# Fitting an antibody to a greasy, charged helical surface

The site on this phage tail assembly chaperone from Clostridiaceae posed a mixed chemical problem. Its helices presented hydrophobic side chains, with acidic residues in one stretch and lysines in another. An antibody had to cover the greasy surface without stranding those charges away from water or a partner.

The target sequence: MARKISVKPVERIELEFADGTKKDILFSAASVATLDEEFDGALKVVSKIQTQPYETGAKIIYAGMKVCDDSITLDEVKALTVEMPFDIIMELIEEFTNNLSKTMNKKDIGAFKKDFIKEILQNMK

The starting antibody Fv: VH: QVQLKQSGAELVRPGASVKLSCKASGYTFTANNINWLKKRPGQGLEWIARINPLKGESYYNENFKDKATLTAEKSSSNVYMQLSSLTSEDSAVYFCARLLAINLIWFAYLIDVWGTGTTVTVSS VL: DIVMTQSQKFMSTSGGDRVSITCKTSQNIGDDLAWFQQKPGQSPKLLIYSADSRYTGVSDRFTGSGSGTEFIFTISYAQSEDLADYFCHQLYEPPLTFGAGTKLELK

Modelled complex:
Amino acid sequence: MARKISVKPVERIELEFADGTKKDILFSAASVATLDEEFDGALKVVSKIQTQPYETGAKIIYAGMKVCDDSITLDEVKALTVEMPFDIIMELIEEFTNNLSKTMNKKDIGAFKKDFIKEILQNMK
Amino acid sequence: QVQLKQSGAELVRPGASVKLSCKASGYTFTANNINWLKKRPGQGLEWIARINPLKGESYYNENFKDKATLTAEKSSSNVYMQLSSLTSEDSAVYFCARLLAINLIWFAYLIDVWGTGTTVTVSS
Amino acid sequence: DIVMTQSQKFMSTSGGDRVSITCKTSQNIGDDLAWFQQKPGQSPKLLIYSADSRYTGVSDRFTGSGSGTEFIFTISYAQSEDLADYFCHQLYEPPLTFGAGTKLELK
Repeated sequence: MARKISVKPVERIELEFADGTKKDILFSAASVATLDEEFDGALKVVSKIQTQPYETGAKIIYAGMKVCDDSITLDEVKALTVEMPFDIIMELIEEFTNNLSKTMNKKDIGAFKKDFIKEILQNMK
Repeated sequence: QVQLKQSGAELVRPGASVKLSCKASGYTFTANNINWLKKRPGQGLEWIARINPLKGESYYNENFKDKATLTAEKSSSNVYMQLSSLTSEDSAVYFCARLLAINLIWFAYLIDVWGTGTTVTVSS
Repeated sequence: DIVMTQSQKFMSTSGGDRVSITCKTSQNIGDDLAWFQQKPGQSPKLLIYSADSRYTGVSDRFTGSGSGTEFIFTISYAQSEDLADYFCHQLYEPPLTFGAGTKLELK
């Protein structure tokens, strides 16, 4: 008897810039893996939102863009984010954290909240 | 310094509306939700609602969804709460408070900074 | 709605003693509990978050313990500046709910 698992595709986000340039973002397990591999982890990156919102945004956007274009670099993404309104950067951070939370069960969420609050308070010092 | 400065005391008549303000300073306004809470003497605090100032989205306690309306003004870092159809039961001290959260699932982060409070008195 | 019960409305201290305040919840909330201090005419001040963690700048005389449905807030060496209302608060799920408070007074 085969085990059946339904897979619902994660919805991509398309950014369109004033010059007509288009970039795709996919916030999935792969984008979390990028943050884990290239930075100090997804929770640590997000924990700096209060003190380093632009740098936090660039890293998160990079992780999502890299899923769709493996050749993209953090420096290229930083250059793109200079053109982005701050409210758009914050909206993308919120989309990432919403998707991250959907992959966690309630027990795992509880365990991370305590550590996450400590990290946020530490970074606000 | 992180601060939430609230508007001054209000004396209003039954049936009127009042709009309370909460000005945030010392942090990135759109990075956190703002809550509103009601305190009457001899009772515990009641959570009214919160607003995500980034999207302007508000989430209400069912008991207050017909009483309170929250809005945010990004340009001035202000959150407003309008209370409608006032009765004597609406007489209270109202607080705004910062929730360290960036989305709904992370809602239970922390209320860390409270406003100064606004006393509303509804009298005939 | 999650009911937060502080069974003692008042607690008395002679100064210098250990004071413990209990908060019970109507359902398991894990560690999603905070303790606040409120002095007359002032806004609440956060003391303890995540059941047992002290907020920035809070004296180590204040401790929190417990998990699930029963939580304890302790002042290890009560001082005159600690005379205030203390209330618990859950951040597990909306609507956010609060204990009615425990007033610490002189004997």

All structures and outcomes here came from computation, not measurement. Residues are numbered sequentially along each chain, not by an antibody scheme. Antibody residues are marked heavy or light, and each variant was compared with the reference, the best design up to that point.

## The lysine-rich helix

The first variant changed light Y to D at position 49 and light S to T at position 50. The tyrosine had rested on target I117, K118 and L121, and the serine on K114. Predicted binding was about the same, so the starting design remained the reference. The aspartate only grazed target I117 and L121, while the threonine stayed against K114. A new hydrogen bond from the heavy A101 backbone to target Q50 may have offset the lost packing.

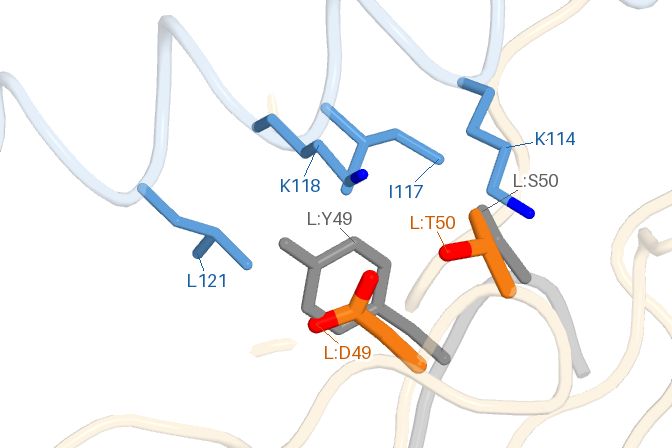
Light Y to D at position 49 and S to T at position 50 beside target K114, I117, K118 and L121, with old side chains gray, new ones orange and target residues blue. Each close-up shows one of several predicted models, with close polar atoms joined by dashes; some don't hold up in repeat predictions, and the text doesn't count them.

Next came heavy Y to T at position 109, in CDR-H3, where the tyrosine had no steady target contact. This was predicted to improve binding and became the reference. The threonine merely brushed target K113, but the neighboring heavy A108 backbone gained a hydrogen bond to that lysine, and light E93 paired with target K106. Heavy W106 lost its hydrogen bond to target T97, and light D52 its salt bridge to target K114. Removing the bulky ring perhaps let the loop settle differently.

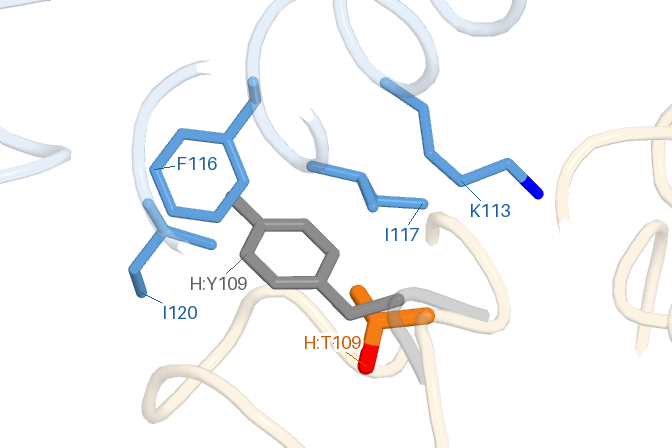
Heavy Y to T at position 109, with target K113, F116, I117 and I120.

## The acidic patch and CDR-L2

One variant combined heavy N to R at position 52, L to H at position 54 and N to T at position 103 with light S to W at position 50. Both asparagines had hydrogen-bonded to target E94, the leucine had covered D87, M90 and E91, and the serine had touched K114. The predicted effect was strongly negative, and the reference stood. The complex could not be modelled reliably, so disruption around target E94 was only a possible cause.

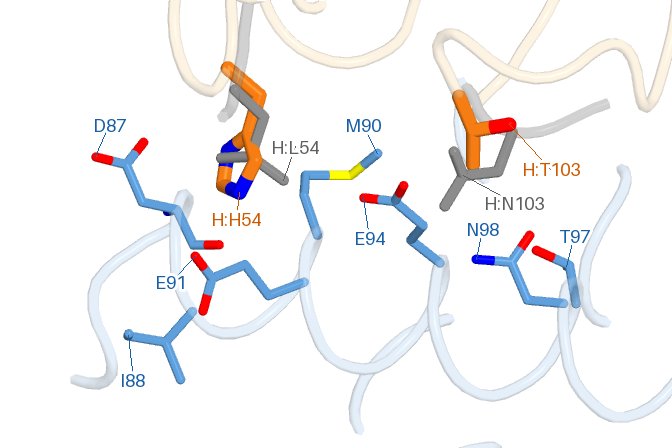
Heavy L to H at position 54 and N to T at position 103, near target D87, M90, E91, E94 and T97.

Heavy L to H at position 54 returned alongside light Y to R at position 49, S to G at position 50 and Y to L at position 55. The leucine had sat on the acidic patch, while the light residues had touched target K114, I117 and L121. This variant was expected to be a far weaker binder and was dropped. Again, no trustworthy arrangement emerged. The shared histidine was a suspect, though it was never tested alone.

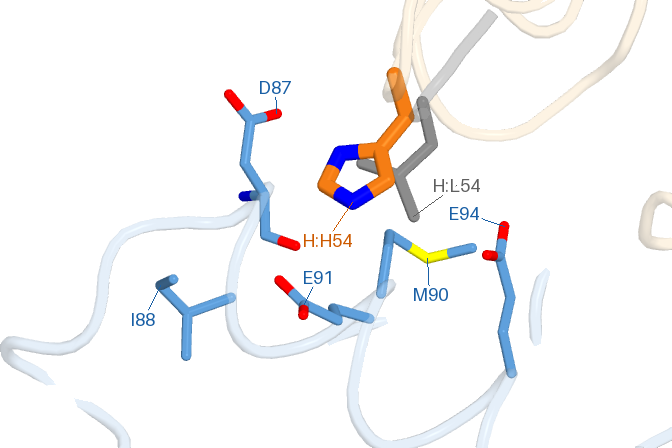
Heavy L to H at position 54 among target D87, I88, M90, E91 and E94.

## CDR-H1 and CDR-L1

Heavy A to V at position 31 replaced a CDR-H1 residue that scarcely reached target Q50 and M90. The substitution was predicted to boost binding and was carried forward. Valine nestled against target I49 and M90, while heavy L100 gained contact with target Q50 and M124, and heavy I102 with target I49. The extra methyl groups probably filled hydrophobic space that alanine had left open.

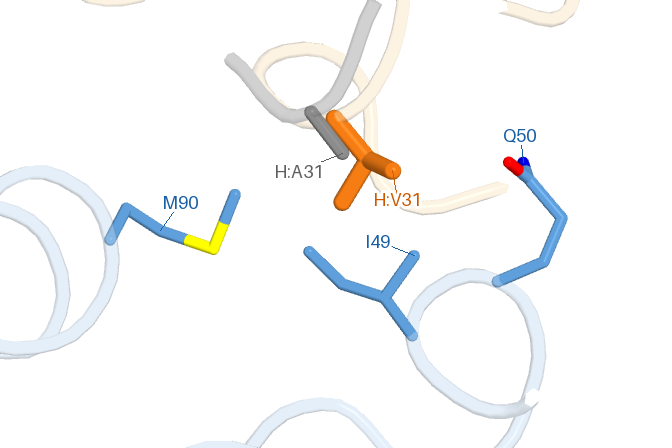
Heavy A to V at position 31, with target I49, Q50 and M90.

In CDR-L1, light D to E at position 31 lengthened a side chain that formed a salt bridge with target K114. Predicted binding hardly moved, and aspartate stayed. Glutamate made the same bridge, suggesting that the flexible lysine could accommodate either length.

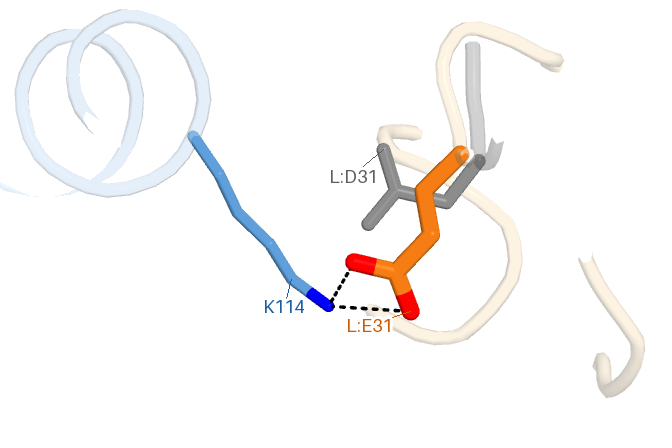
Light D to E at position 31 beside target K114.

## The CDR-H3 tip and surrounding loops

Heavy F to L at position 107 removed a ring that lay against target I109, F112 and K113. The predicted effect was neutral, leaving the reference unchanged. Leucine still reached target F112 and K113, so an aromatic ring seemed unnecessary here.

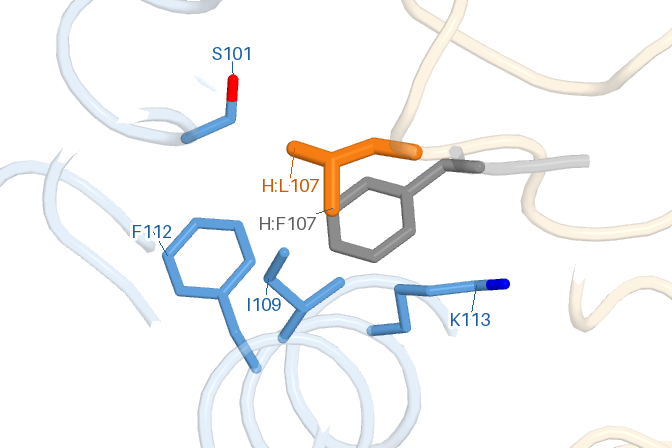
Heavy F to L at position 107, with target S101, I109, F112 and K113.

Another variant joined heavy L to R at position 54 and L to V at position 104 with light D to P at position 31 and S to R at position 50. The first leucine had covered target D87, M90 and E91, the second had touched T97, and both light residues had met K114. By the model, it was less likely to bind, and it was set aside.

Heavy R54 formed salt bridges with target D87 and E94, and light R50 lay against target K114 and I117. However, the valine and proline made no steady contact, and heavy N52 lost its hydrogen bond to target E94. Those losses, plus a positive charge beside a lysine, may have outweighed the new bridges.

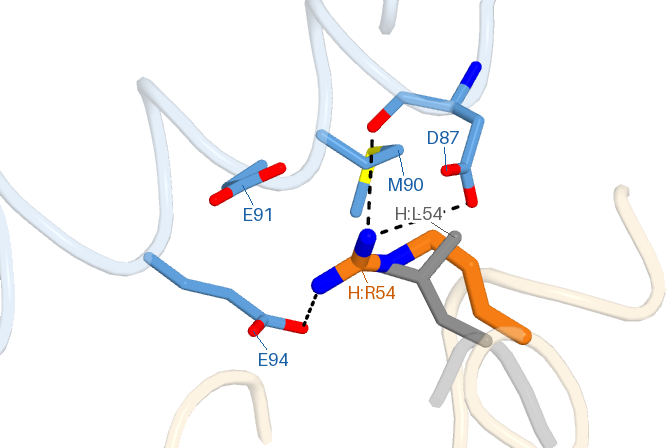
Heavy L to R at position 54, with target D87, M90, E91 and E94.

## The flanks of the interface

Heavy T to I at position 28 came with heavy A to G at position 108. The threonine had touched target F86, and the alanine backbone had hydrogen-bonded to K113. The pair was expected to make a stronger binder and became the reference. Isoleucine spread across target Q50, P53 and F86 and made a backbone hydrogen bond to Q50, which heavy L100 no longer touched. Glycine kept the bond to target K113. The broader packing was a plausible cause, but neither substitution was isolated.

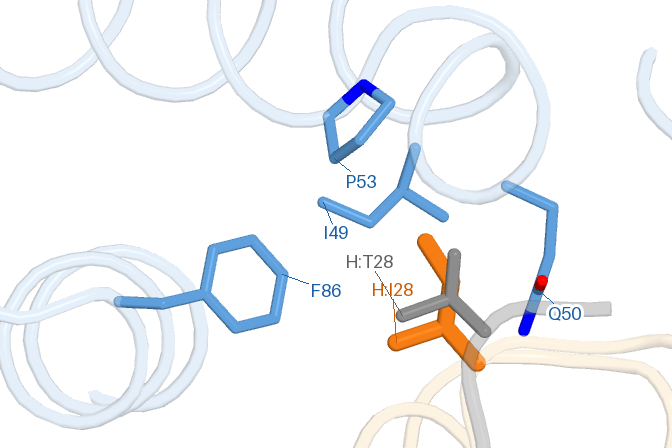
Heavy T to I at position 28 near target I49, Q50, P53 and F86.

The following variant made heavy I to V at position 34, A to G at position 101 and I to S at position 105, plus light S to D at position 53. Heavy I34 had no steady contact, heavy A101 had leaned on target F116, and the other two had skimmed target S101 and K118, respectively. The predicted effect was positive, and all four were kept. Light D53 formed salt bridges with target K114 and K118, whereas the new heavy residues made little or no contact. Charge pairing may have helped, as might changes in loop shape.

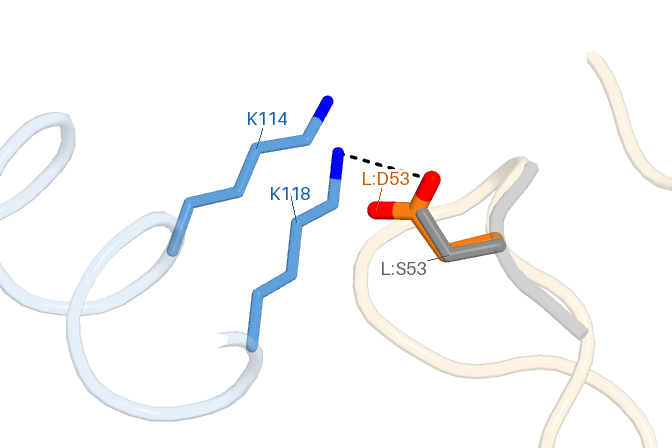
Light S to D at position 53, with target K114 and K118.

Heavy I to V at position 28, N to R at position 52 and T to D at position 109 were then combined with light D to Q at position 52. The isoleucine had covered target Q50, P53 and F86, and the asparagine had bonded to E94. The threonine had rested on target K113, and the aspartate was again paired with K114. Together these were predicted to impair binding severely, and none was retained.

Valine held only target F86, and heavy D109 and light Q52 lost steady contact. Arginine paired with target E94, but heavy K55 lost its own bridge there, and light D32 and L91 lost their bonds to target K113. The damage appeared to be spread across the interface.

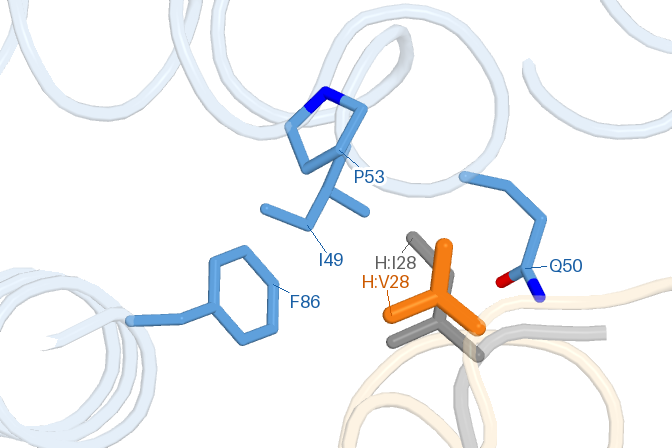
Heavy I to V at position 28 beside target I49, Q50, P53 and F86.

## CDR-H3 and the light chain along the target's C-terminal stretch

Heavy W to P at position 106 replaced a large ring lying on target S101 and I109. The variant was about as likely to bind, by the model, so tryptophan remained. Proline touched the same residues, while heavy F107 shifted from target I109 to target T97 and L100. The loop tip apparently tolerated more than one arrangement.

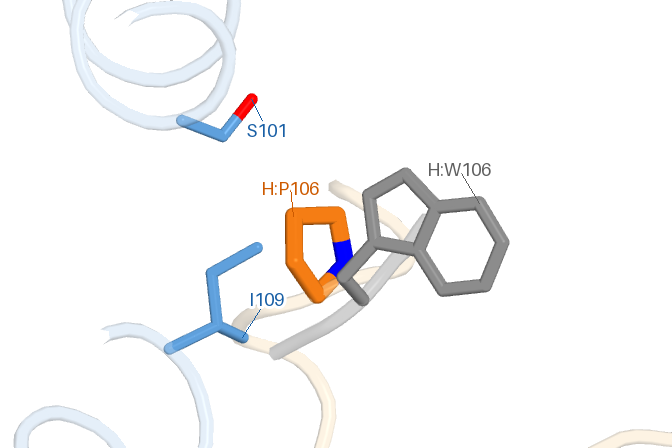
Heavy W to P at position 106, with target S101 and I109.

Heavy G to T at position 101 and T to D at position 109 accompanied light Y to W at position 49 and D to Q at position 53. The glycine had grazed target F116 and I120, and the threonine had touched K113. The tyrosine had covered target I117, K118 and L121, and the aspartate had bridged K114 and K118. Expected binding stayed level, and the reference held.

Heavy T101 and light W49 made fuller contact, while heavy D109 and light Q53 hardly reached the target. Added packing may have balanced the lost salt bridges, and light D53 seemed dispensable in this combination.

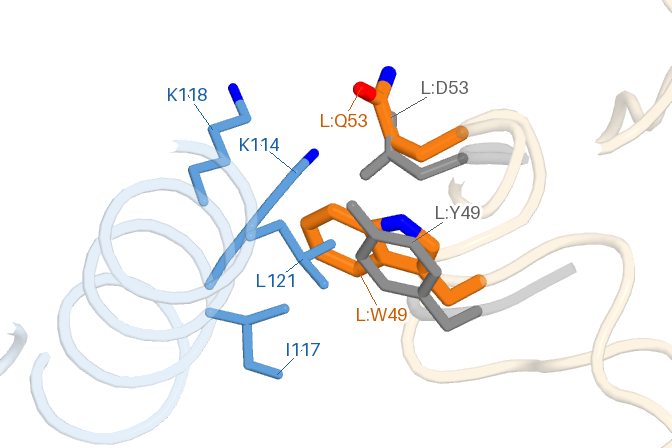
Light Y to W at position 49 and D to Q at position 53, with target K114, I117, K118 and L121.

Heavy W to P at position 106 was also paired with light D to E at position 31, replacing the ring on target S101 and I109 and a partner of target K114. No real change in binding was predicted, and neither was adopted. Both new residues preserved those contacts, consistent with their separate results.

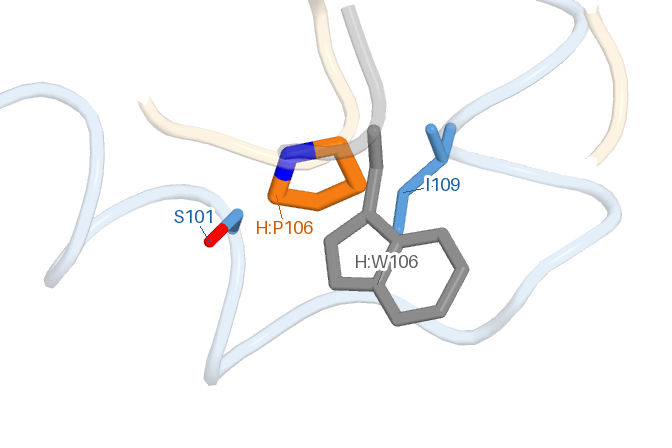
Heavy W to P at position 106 in the paired variant, beside target S101 and I109.

Heavy L to F at position 100 enlarged a side chain seated on target I120 and L121. This was predicted to diminish binding, so leucine stayed. Phenylalanine kept both contacts and added target M124, while heavy F107 lost target I109. The rigid ring may have displaced the loop, although the contacts did not clearly explain the result.

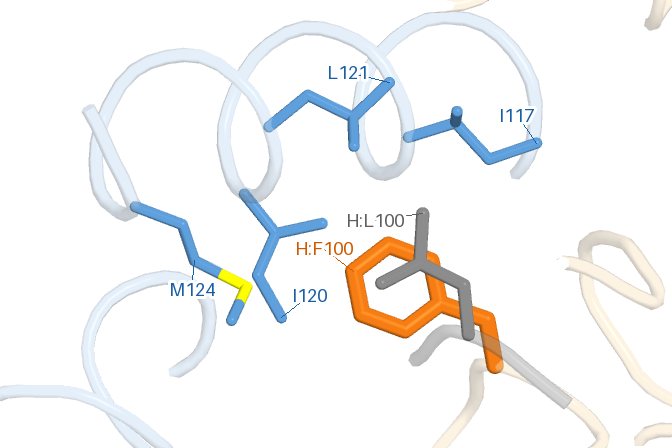
Heavy L to F at position 100 among target I117, I120, L121 and M124.

## The whole interface

The best design overall was the reference established by the substitutions at heavy positions 34, 101 and 105 and light position 53. It carried heavy I28, V31, V34, G101, S105, G108 and T109 with light D53, and was expected to be a far stronger binder than the start.

Its sequence: VH: QVQLKQSGAELVRPGASVKLSCKASGYIFTVNNVNWLKKRPGQGLEWIARINPLKGESYYNENFKDKATLTAEKSSSNVYMQLSSLTSEDSAVYFCARLLGINLSWFGTLIDVWGTGTTVTVSS VL: DIVMTQSQKFMSTSGGDRVSITCKTSQNIGDDLAWFQQKPGQSPKLLIYSADDRYTGVSDRFTGSGSGTEFIFTISYAQSEDLADYFCHQLYEPPLTFGAGTKLELK

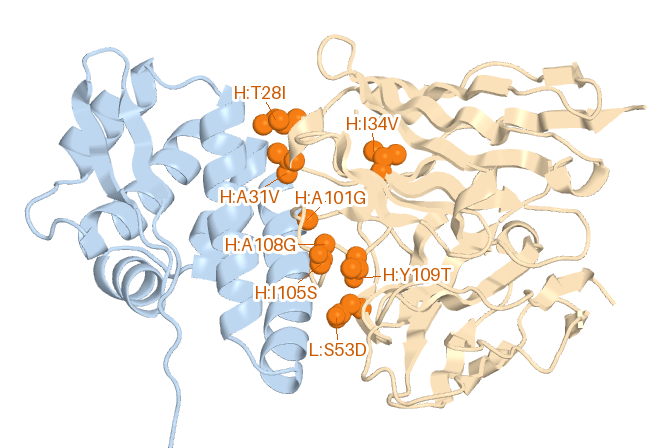
The final complex, with the target pale blue, the binder pale orange and side chains that differ from the start as orange spheres.

The predictions favored aliphatic side chains on the target's hydrophobic surfaces. Heavy V31 and I28 covered the region around target I49, P53, F86 and M90, heavy I102 reached target V46 and F116, and heavy L100 met target I120 and L121. At the acidic patch, the preferred design kept heavy L54 for packing, heavy N52 for a hydrogen bond and heavy K55 and K74 for salt bridges. Light aspartates at positions 31, 32, 52 and 53 faced target K113, K114 and K118, and threonine was favored over tyrosine at heavy position 109.

Heavy positions 106 and 107 tolerated smaller nonpolar residues, and light position 31 accepted either acid. The predictions argued against phenylalanine at heavy position 100. They also cautioned against arginine at heavy position 52 and histidine or arginine at heavy position 54, though these appeared only in combinations. Extra contacts were not enough to improve predicted binding when the rest of the interface paid too much for them.